# Nanobody variants against a DUF2110 family protein

The target is a DUF2110 family protein from Thermoproteota.

Target sequence: MARRVSHKVKLYTVLGDYVAIEVEAGTSIELLRKIQKVLNKGGEDVEDSIRMIQHFDVFYSLMCRKFKDFLTPKKNISELLRGNVLVDKIKLAKRDDEKVVVIVFDKSLNKDLIEKALTELGYEVIL

Starting nanobody, numbered sequentially rather than by an antibody scheme: EVQLVESGGGVVQPGRSLRLSCAASGFTSTEHIDHWVRQAPGKGLEWIGNIDDDGDIEYNPSLKSLVTISRDDSTNTLYLQMNSLRAEDTAIYYCARLEAYYDSSTGFNTYLLSWGKGTLVTVSS

Here is the predicted structure of the unmutated complex.
Amino acid sequence: MARRVSHKVKLYTVLGDYVAIEVEAGTSIELLRKIQKVLNKGGEDVEDSIRMIQHFDVFYSLMCRKFKDFLTPKKNISELLRGNVLVDKIKLAKRDDEKVVVIVFDKSLNKDLIEKALTELGYEVIL
Amino acid sequence: EVQLVESGGGVVQPGRSLRLSCAASGFTSTEHIDHWVRQAPGKGLEWIGNIDDDGDIEYNPSLKSLVTISRDDSTNTLYLQMNSLRAEDTAIYYCARLEAYYDSSTGFNTYLLSWGKGTLVTVSS
């Protein structure tokens, strides 16, 4: 059954072919865990993304002060070589005090695959 | 590796002032931001403010009138001045350093977040 917490996820493409989602920071960690399990993809990249989201204000300051468009999560070299990467990069943003996370998926993951996974997990996908 | 040690915590009466210190030692990258963060009993982490490697300071708007962050470059020490303390300011106060650098051994950028052990401030009559 759908939860009462925000389940809306904006899905779009960035930088040409990369698939991205925009989601409220408070639900983004659970979303990452669920997608990781459903797609059986991601390791250190997911854990490092979660660490940065858990410390949102600290990493948001790094982005704003050092003019970074995105933060790149740490990736395990052997996982990268085996194609076991879920998250390419993340962006932390604030919209009128609302904390939002943009998750850019690895280029091996297409829009239909991500949309299907989100729908199966009970998220409302907004295009 | 950077090490951070907070000091200056203790029991203070409401309405008083207190200055916390954070001594930083060890290697650090040229790209870093130092933060003050607190955690009240039963609550999550609350960001207080920061000072970057250029000396630019940012505050949590809800705390801006109550706190002042500074740094003494000659001693590598960060300070948090707190005024007009209230019971709700009781918390463990942490300093943290976020560093960004390229890790040649892995081939990726690394964002290293280092924490002090914290110093307890109790505001009590």

All structures and binding changes here are computational predictions, and none has been confirmed by measurement.

## Trial 1: D54Y/F108L/Y111F

Q: In the starting design, our first reference, D54 forms a salt bridge with target K66, and F108 rests on target K75 and L80. Binder Y111 sits against target F59, L62, L71 and T72, with a backbone hydrogen bond to R51. Does D54Y/F108L/Y111F leave binding increased, decreased or unchanged?

A: Predicted binding is sharply decreased, and the variant cannot be placed reliably. Losing a charge, an aromatic ring or a hydroxyl could each contribute.

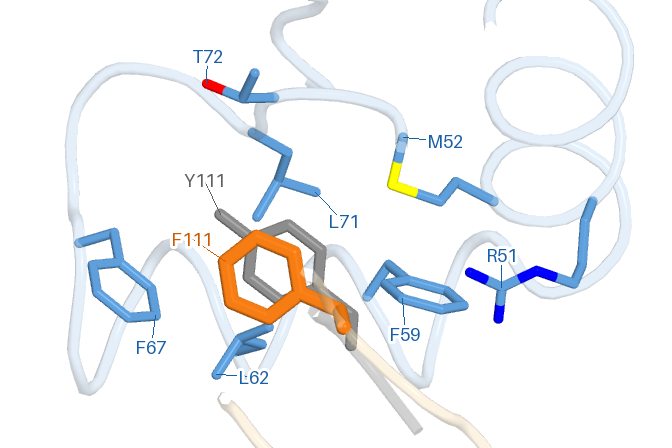
Y111F, with the old side chain gray, the new one orange, and target residues including F59, L62 and T72 blue. In every panel, a dashed line is a polar contact in that particular model; the text goes by what most predictions agree on, which may be fewer bonds.

## Trial 2: H35P/L113Y

Q: Binder H35 touches target V58, and binder L113 touches target H55. How does H35P/L113Y compare with the reference in affinity?

A: It is predicted to fall short, with no dependable binding geometry. Proline may disturb the backbone at the end of CDR1, or tyrosine may crowd the target.

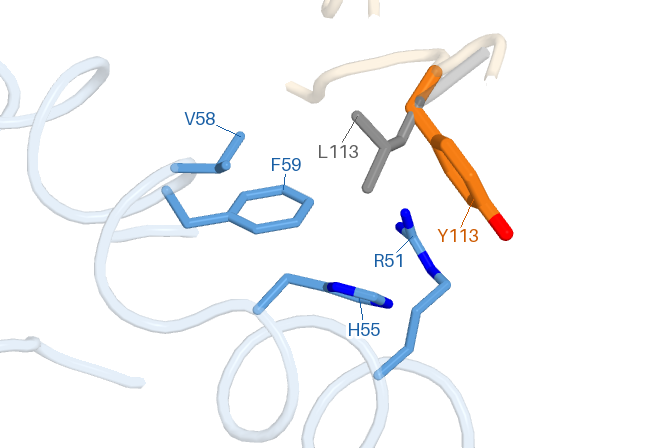
L113Y overlaid on the reference pose, near target H55, V58 and F59.

## Trial 3: H32F/A100V/Y102D

Q: Binder H32 grazes target K66, binder A100 grazes target L62 and K68, and binder Y102 has no lasting contact. Would H32F/A100V/Y102D make the complex more or less stable?

A: About equally stable in the model, so the reference stays. F32 remains peripheral and V100 settles against target L62, but the D54 salt bridge and Y111's packing on target T72 disappear. Gains and losses may cancel.

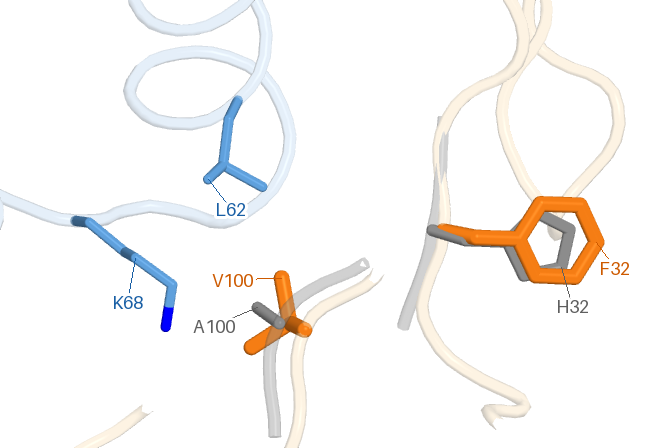
A100V and H32F with target L62 and K68.

## Trial 4: E31R/L98N/F108Y

Q: Binder E31 leans on target K66 and pairs with K68. Binder L98 covers target V58, F59 and L62, while F108 meets target K75 and L80. Does E31R/L98N/F108Y sacrifice binding strength?

A: Yes, much predicted strength is lost, and no clear pose emerges. A positive charge beside lysines and a polar amide on a hydrophobic patch are both plausible causes.

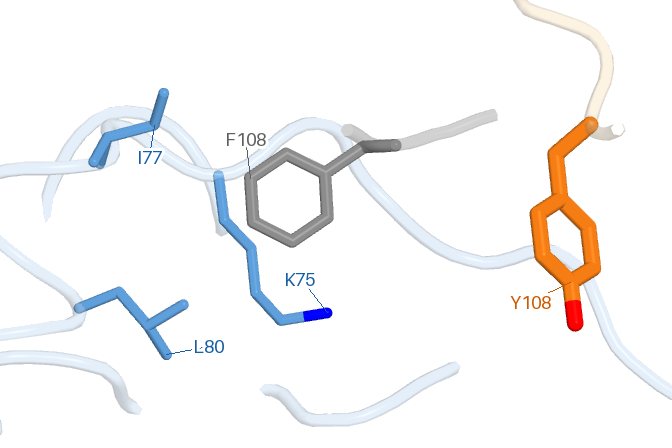
F108Y overlaid on the reference pose, near target K75, I77 and L80.

## Trial 5: E31L/I51F

Q: Binder E31 contacts target K66 and K68, whereas binder I51 has no consistent target partner. Should E31L/I51F be considered a downgrade?

A: Yes, a large predicted downgrade, with uncertain placement. Leucine cannot form a salt bridge, and phenylalanine might distort CDR2 from within.

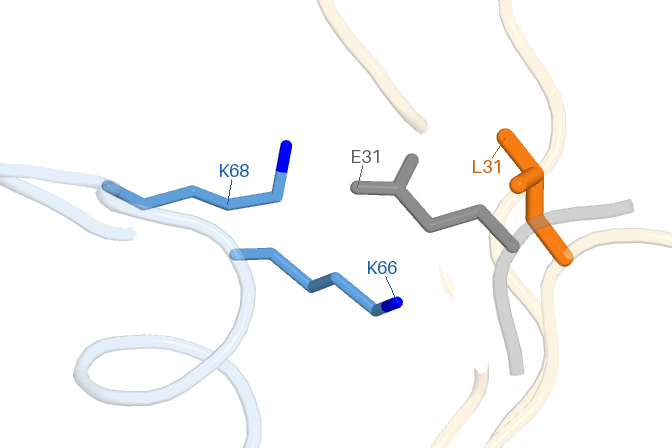
E31L overlaid on the reference pose, beside target K66 and K68.

## Trial 6: H35I/D52Q/A100W

Q: On the binder, H35 touches target V58, D52 forms a salt bridge with target R65, and A100 skims target L62 and K68. Is binding increased, decreased or unchanged by H35I/D52Q/A100W?

A: Greatly decreased, according to the prediction, which offers no trustworthy structure. Glutamine gives up the charge that complements the arginine, and tryptophan may be too bulky for alanine's place.

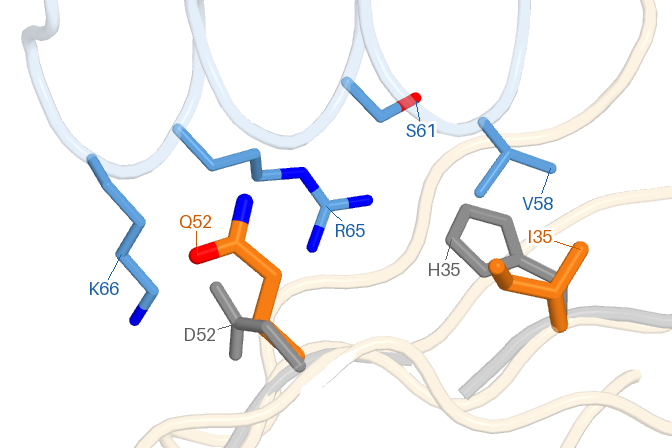
H35I and D52Q overlaid on the reference pose, with target V58, S61, R65 and K66.

## Trial 7: N50R/I57V/A100T

Q: Binder N50 hydrogen-bonds to target S61 and R65, while binder I57 and A100 make only glancing contacts. How does the affinity of N50R/I57V/A100T compare with the reference?

A: Its predicted affinity falls far short, and its pose is unresolved. A long, positive side chain beside target R65 is a likely problem, though the mutations are not tested separately.

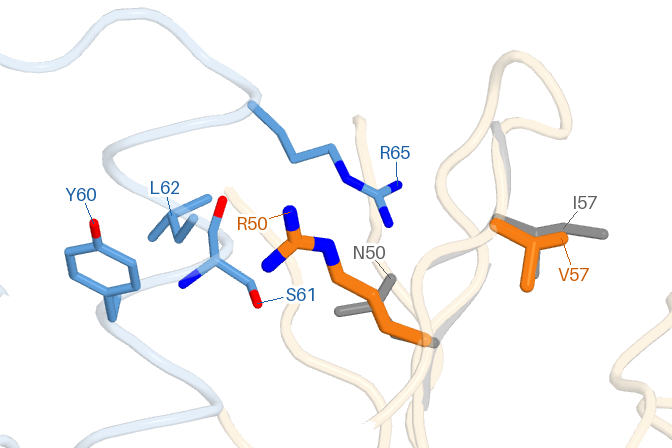
N50R and I57V overlaid on the reference pose, near target S61, L62 and R65.

## Trial 8: E31D/I57T

Q: Binder E31 reaches target K66 and K68, and binder I57 brushes target R65. With E31D/I57T, would the complex be more or less stable?

A: Computed stability is about equal, and neither mutation is kept. D31 pairs with target K66 as D54 lets go, and T57 stays marginal. Binder A100, N109 and Y111 gain contact with target F67, while L98 loses target V58. Keeping an acid at position 31 may let the salt bridges rearrange at little cost.

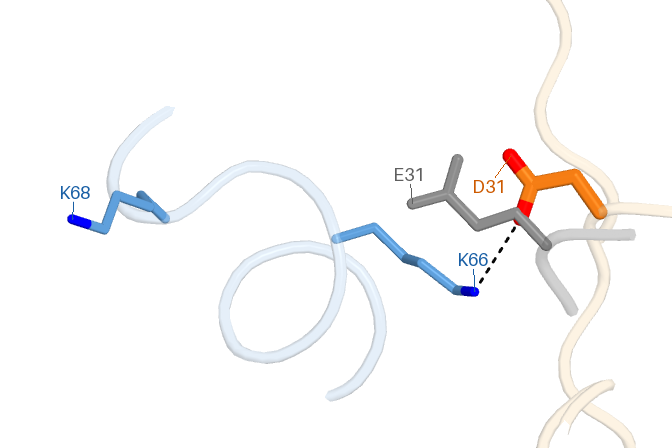
E31D with target K66 and K68.

## Trial 9: I57T/F108Y

Q: Binder I57 only just reaches target R65, and F108 in CDR3 lies against target K75 and L80. Does I57T/F108Y sacrifice binding strength?

A: No, predicted strength improves, and this variant becomes the reference. Y108 keeps the old contacts, adds target T72 and hydrogen-bonds to target D88, while T57 remains marginal. Nearby, T106 gains target K75 and N109 makes a backbone hydrogen bond to target T72. Binder E31 loses its packing on target K66, and binder E58 its bond to target S61.

Tyrosine plausibly helps by keeping the ring and adding a hydroxyl, although the two mutations are not separated. Its presence here suggests that trial 4 suffered from the accompanying changes.

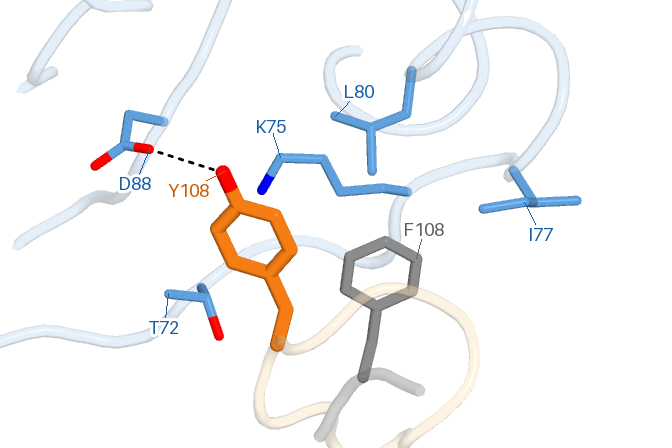
F108Y with target T72, K75, I77, L80 and D88.

## Trial 10: N50D/T106P

Q: In the new reference, N50 hydrogen-bonds to target S61 and R65, and T106 touches target K75 and I77. Is N50D/T106P a downgrade?

A: Yes, a severe one by prediction, with no reliable pose. An acid near an arginine looks attractive, but aspartate lacks asparagine's hydrogen-bond donor and joins an already acidic CDR2. Proline might also bend CDR3 unfavorably.

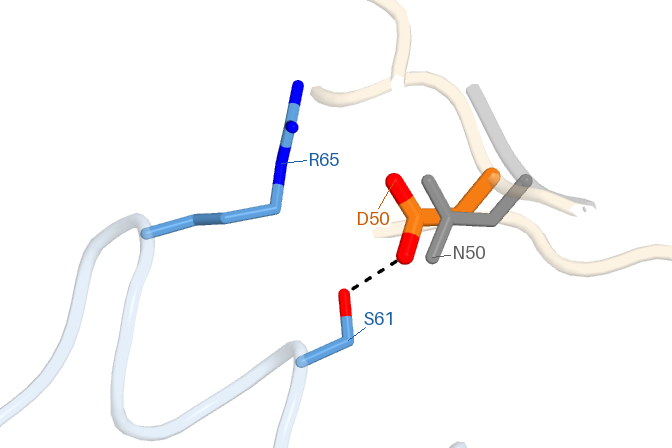
N50D with target S61 and R65.

## Trial 11: D56Y/Y111V

Q: Binder D56 has a backbone hydrogen bond to target R65. Binder Y111 has one to target R51 and nestles among target F59, L62, L71 and T72. Does D56Y/Y111V increase binding, decrease it or leave it unchanged?

A: Modelled binding is heavily decreased, and the new contacts are uncertain. Valine is probably too small to fill the tyrosine's space, and losing an acid near target R65 may add to the cost.

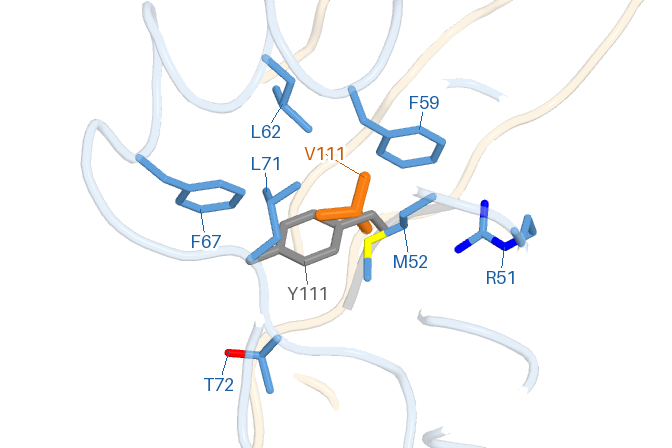
Y111V among target residues including F59, L62, F67 and L71.

## Trial 12: I33Y/E58R/L113F

Q: On the binder, I33 touches target L62 and R65, E58 pairs with that arginine, and L113 lies along target H55, V58 and F59. How does I33Y/E58R/L113F measure up to the reference in affinity?

A: It is expected to fall far below, and no convincing complex is found. Charge reversal could repel target R65, while the larger rings may crowd the target's helix.

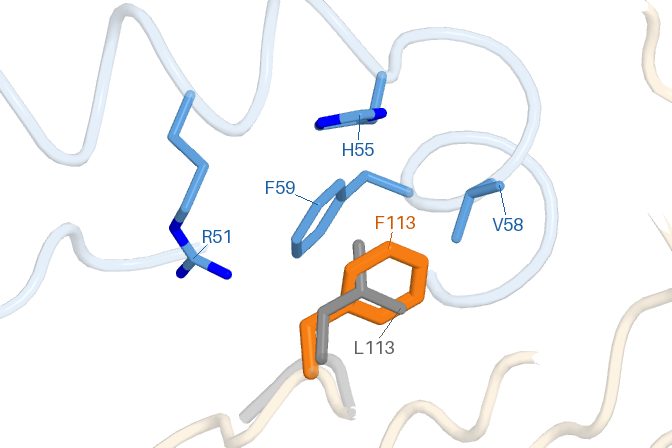
L113F overlaid on the reference pose, near target H55, V58 and F59.

## Trial 13: Y101S/Y111E

Q: Binder Y101 grazes target K74, while Y111 covers the patch around target F59, L62 and L71. Would Y101S/Y111E give a more or less stable complex?

A: Far less stable, the model predicts, without settling on a pose. Glutamate probably suits this hydrophobic patch poorly, since burying an unpaired charge is costly.

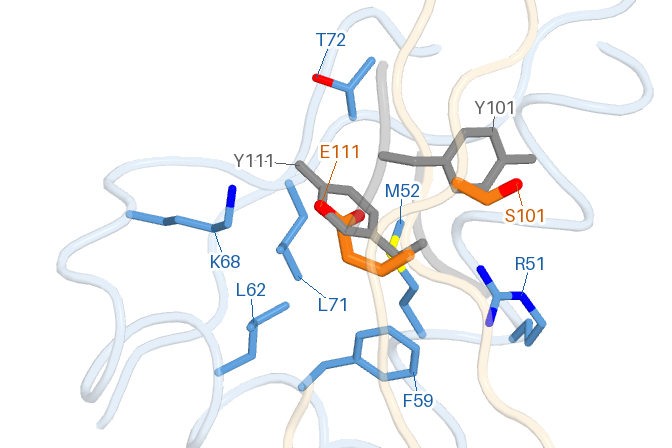
Y111E and Y101S with target residues including F59, L62, L71 and T72.

## Trial 14: H32Y/A100V/L112K

Q: In the reference, binder H32, A100 and L112 all lack a persistent target contact. Does H32Y/A100V/L112K give up binding strength?

A: No, computed strength improves, and the variant takes over as the reference. V100 packs against target L62 and F67, Y32 brushes target K66, and K112 brushes target R51. Binder E58 regains its bond to target S61, N109 meets target F67, and Y111 hydrogen-bonds to the backbone of target T72. In exchange, L98 loses target V58, T106 loses target K75, and Y108 loses its bond to target D88.

Valine may fill a small hydrophobic gap. However, A100V also appears in trial 3 without a net gain, so the credit belongs to the combination.

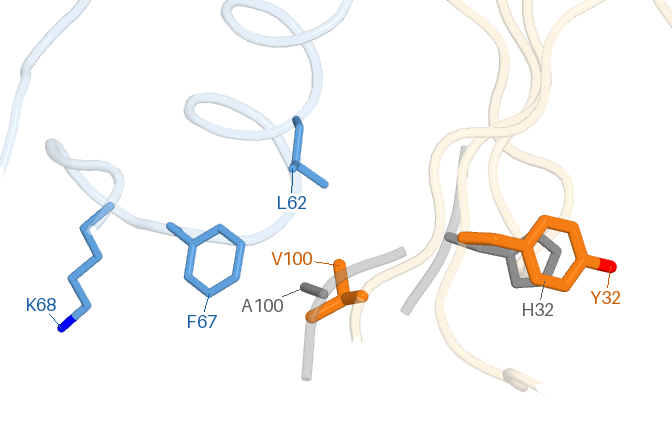
A100V and H32Y with target L62, F67 and K68.

## Trial 15: D56Y/T106Y

Q: Binder D56 makes its backbone hydrogen bond to target R65, and T106 now rests on target I77 and L80. Should D56Y/T106Y count as a downgrade?

A: Yes, a major predicted downgrade. Y56 keeps the backbone bond, and Y106 touches target K74, K75 and I77. Binder E31 and L98 recover target K68 and V58, respectively, but E58 loses target S61, V100 loses target F67, and Y108 loses target K75. These mixed changes do not readily explain so large a drop.

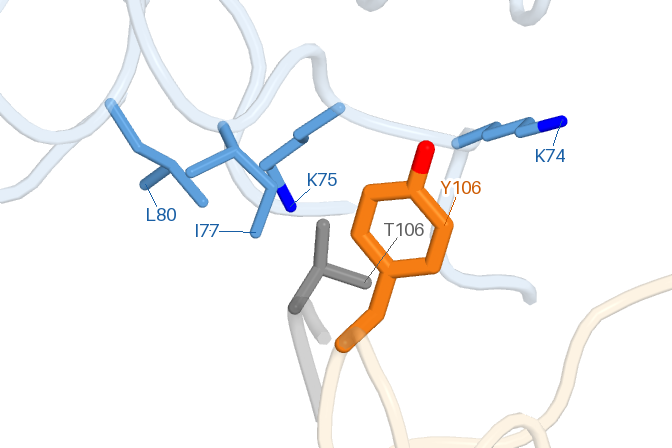
T106Y with target K74, K75, I77 and L80.

## Trial 16: H35Y/L98M/T106Y

Q: On the binder, H35 touches target V58, L98 meets target F59 and L62, and T106 contacts target I77 and L80. Is binding increased, decreased or unchanged with H35Y/L98M/T106Y?

A: Predicted binding is strongly decreased, with no secure placement, so the reference stands. Longer or bulkier side chains may disrupt the fit. T106Y is shared with the previous trial, but is never tested alone.

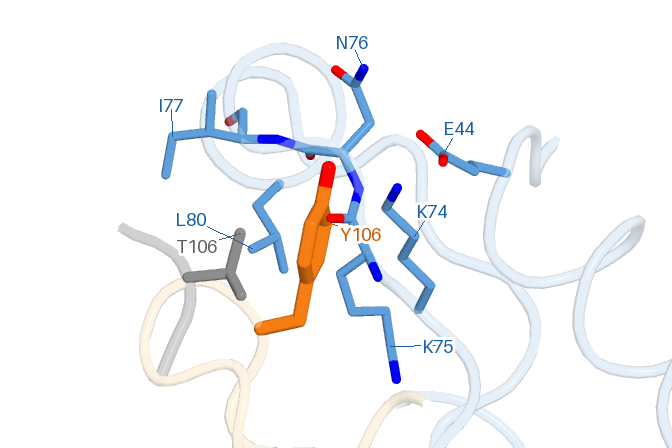
T106Y overlaid on the reference pose, near target K74, K75, I77 and L80.

## What this target wants from a binder

The best design carries H32Y/I57T/A100V/F108Y/L112K, from trials 9 and 14. It is predicted to bind far better than the start, with a confidently modelled interface.

Final sequence: EVQLVESGGGVVQPGRSLRLSCAASGFTSTEYIDHWVRQAPGKGLEWIGNIDDDGDTEYNPSLKSLVTISRDDSTNTLYLQMNSLRAEDTAIYYCARLEVYYDSSTGYNTYKLSWGKGTLVTVSS

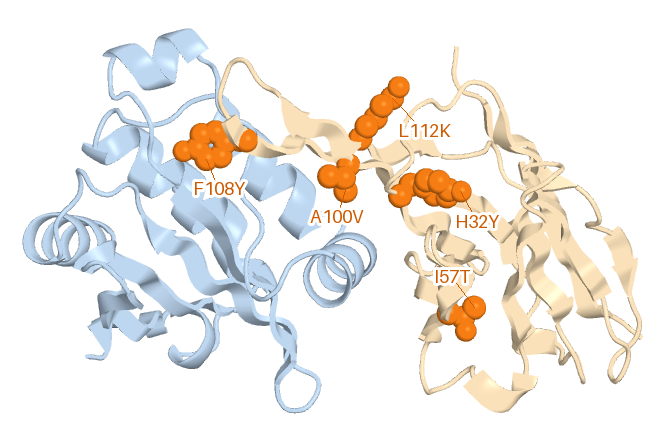
The final complex, with the target pale blue, the binder pale orange, and side chains that differ from the start as orange spheres.

The predictions favor a polar, acidic CDR2 facing target S61, R65 and K66. Binder N50 supplies hydrogen bonds, D52 and E58 pair with the arginine, D53 pairs with the lysine, and D56 adds a backbone bond.

Alongside, they favor closely fitting side chains over target V58, F59, L62, F67 and L71: aliphatic ones at binder I33, L98, V100 and L113, histidine at 35, and tyrosine at 111. Around target K75, I77 and L80, the preferred binder pair is a small threonine at 106 and a tyrosine at 108.

The predictions disfavor variants that put arginine at binder 31, 50 or 58, remove CDR2 acids, replace H35, N50, L98, T106 or Y111, or add large rings at 33, 100 or 113. Because every trial combines mutations, these preferences are inferences about individual positions.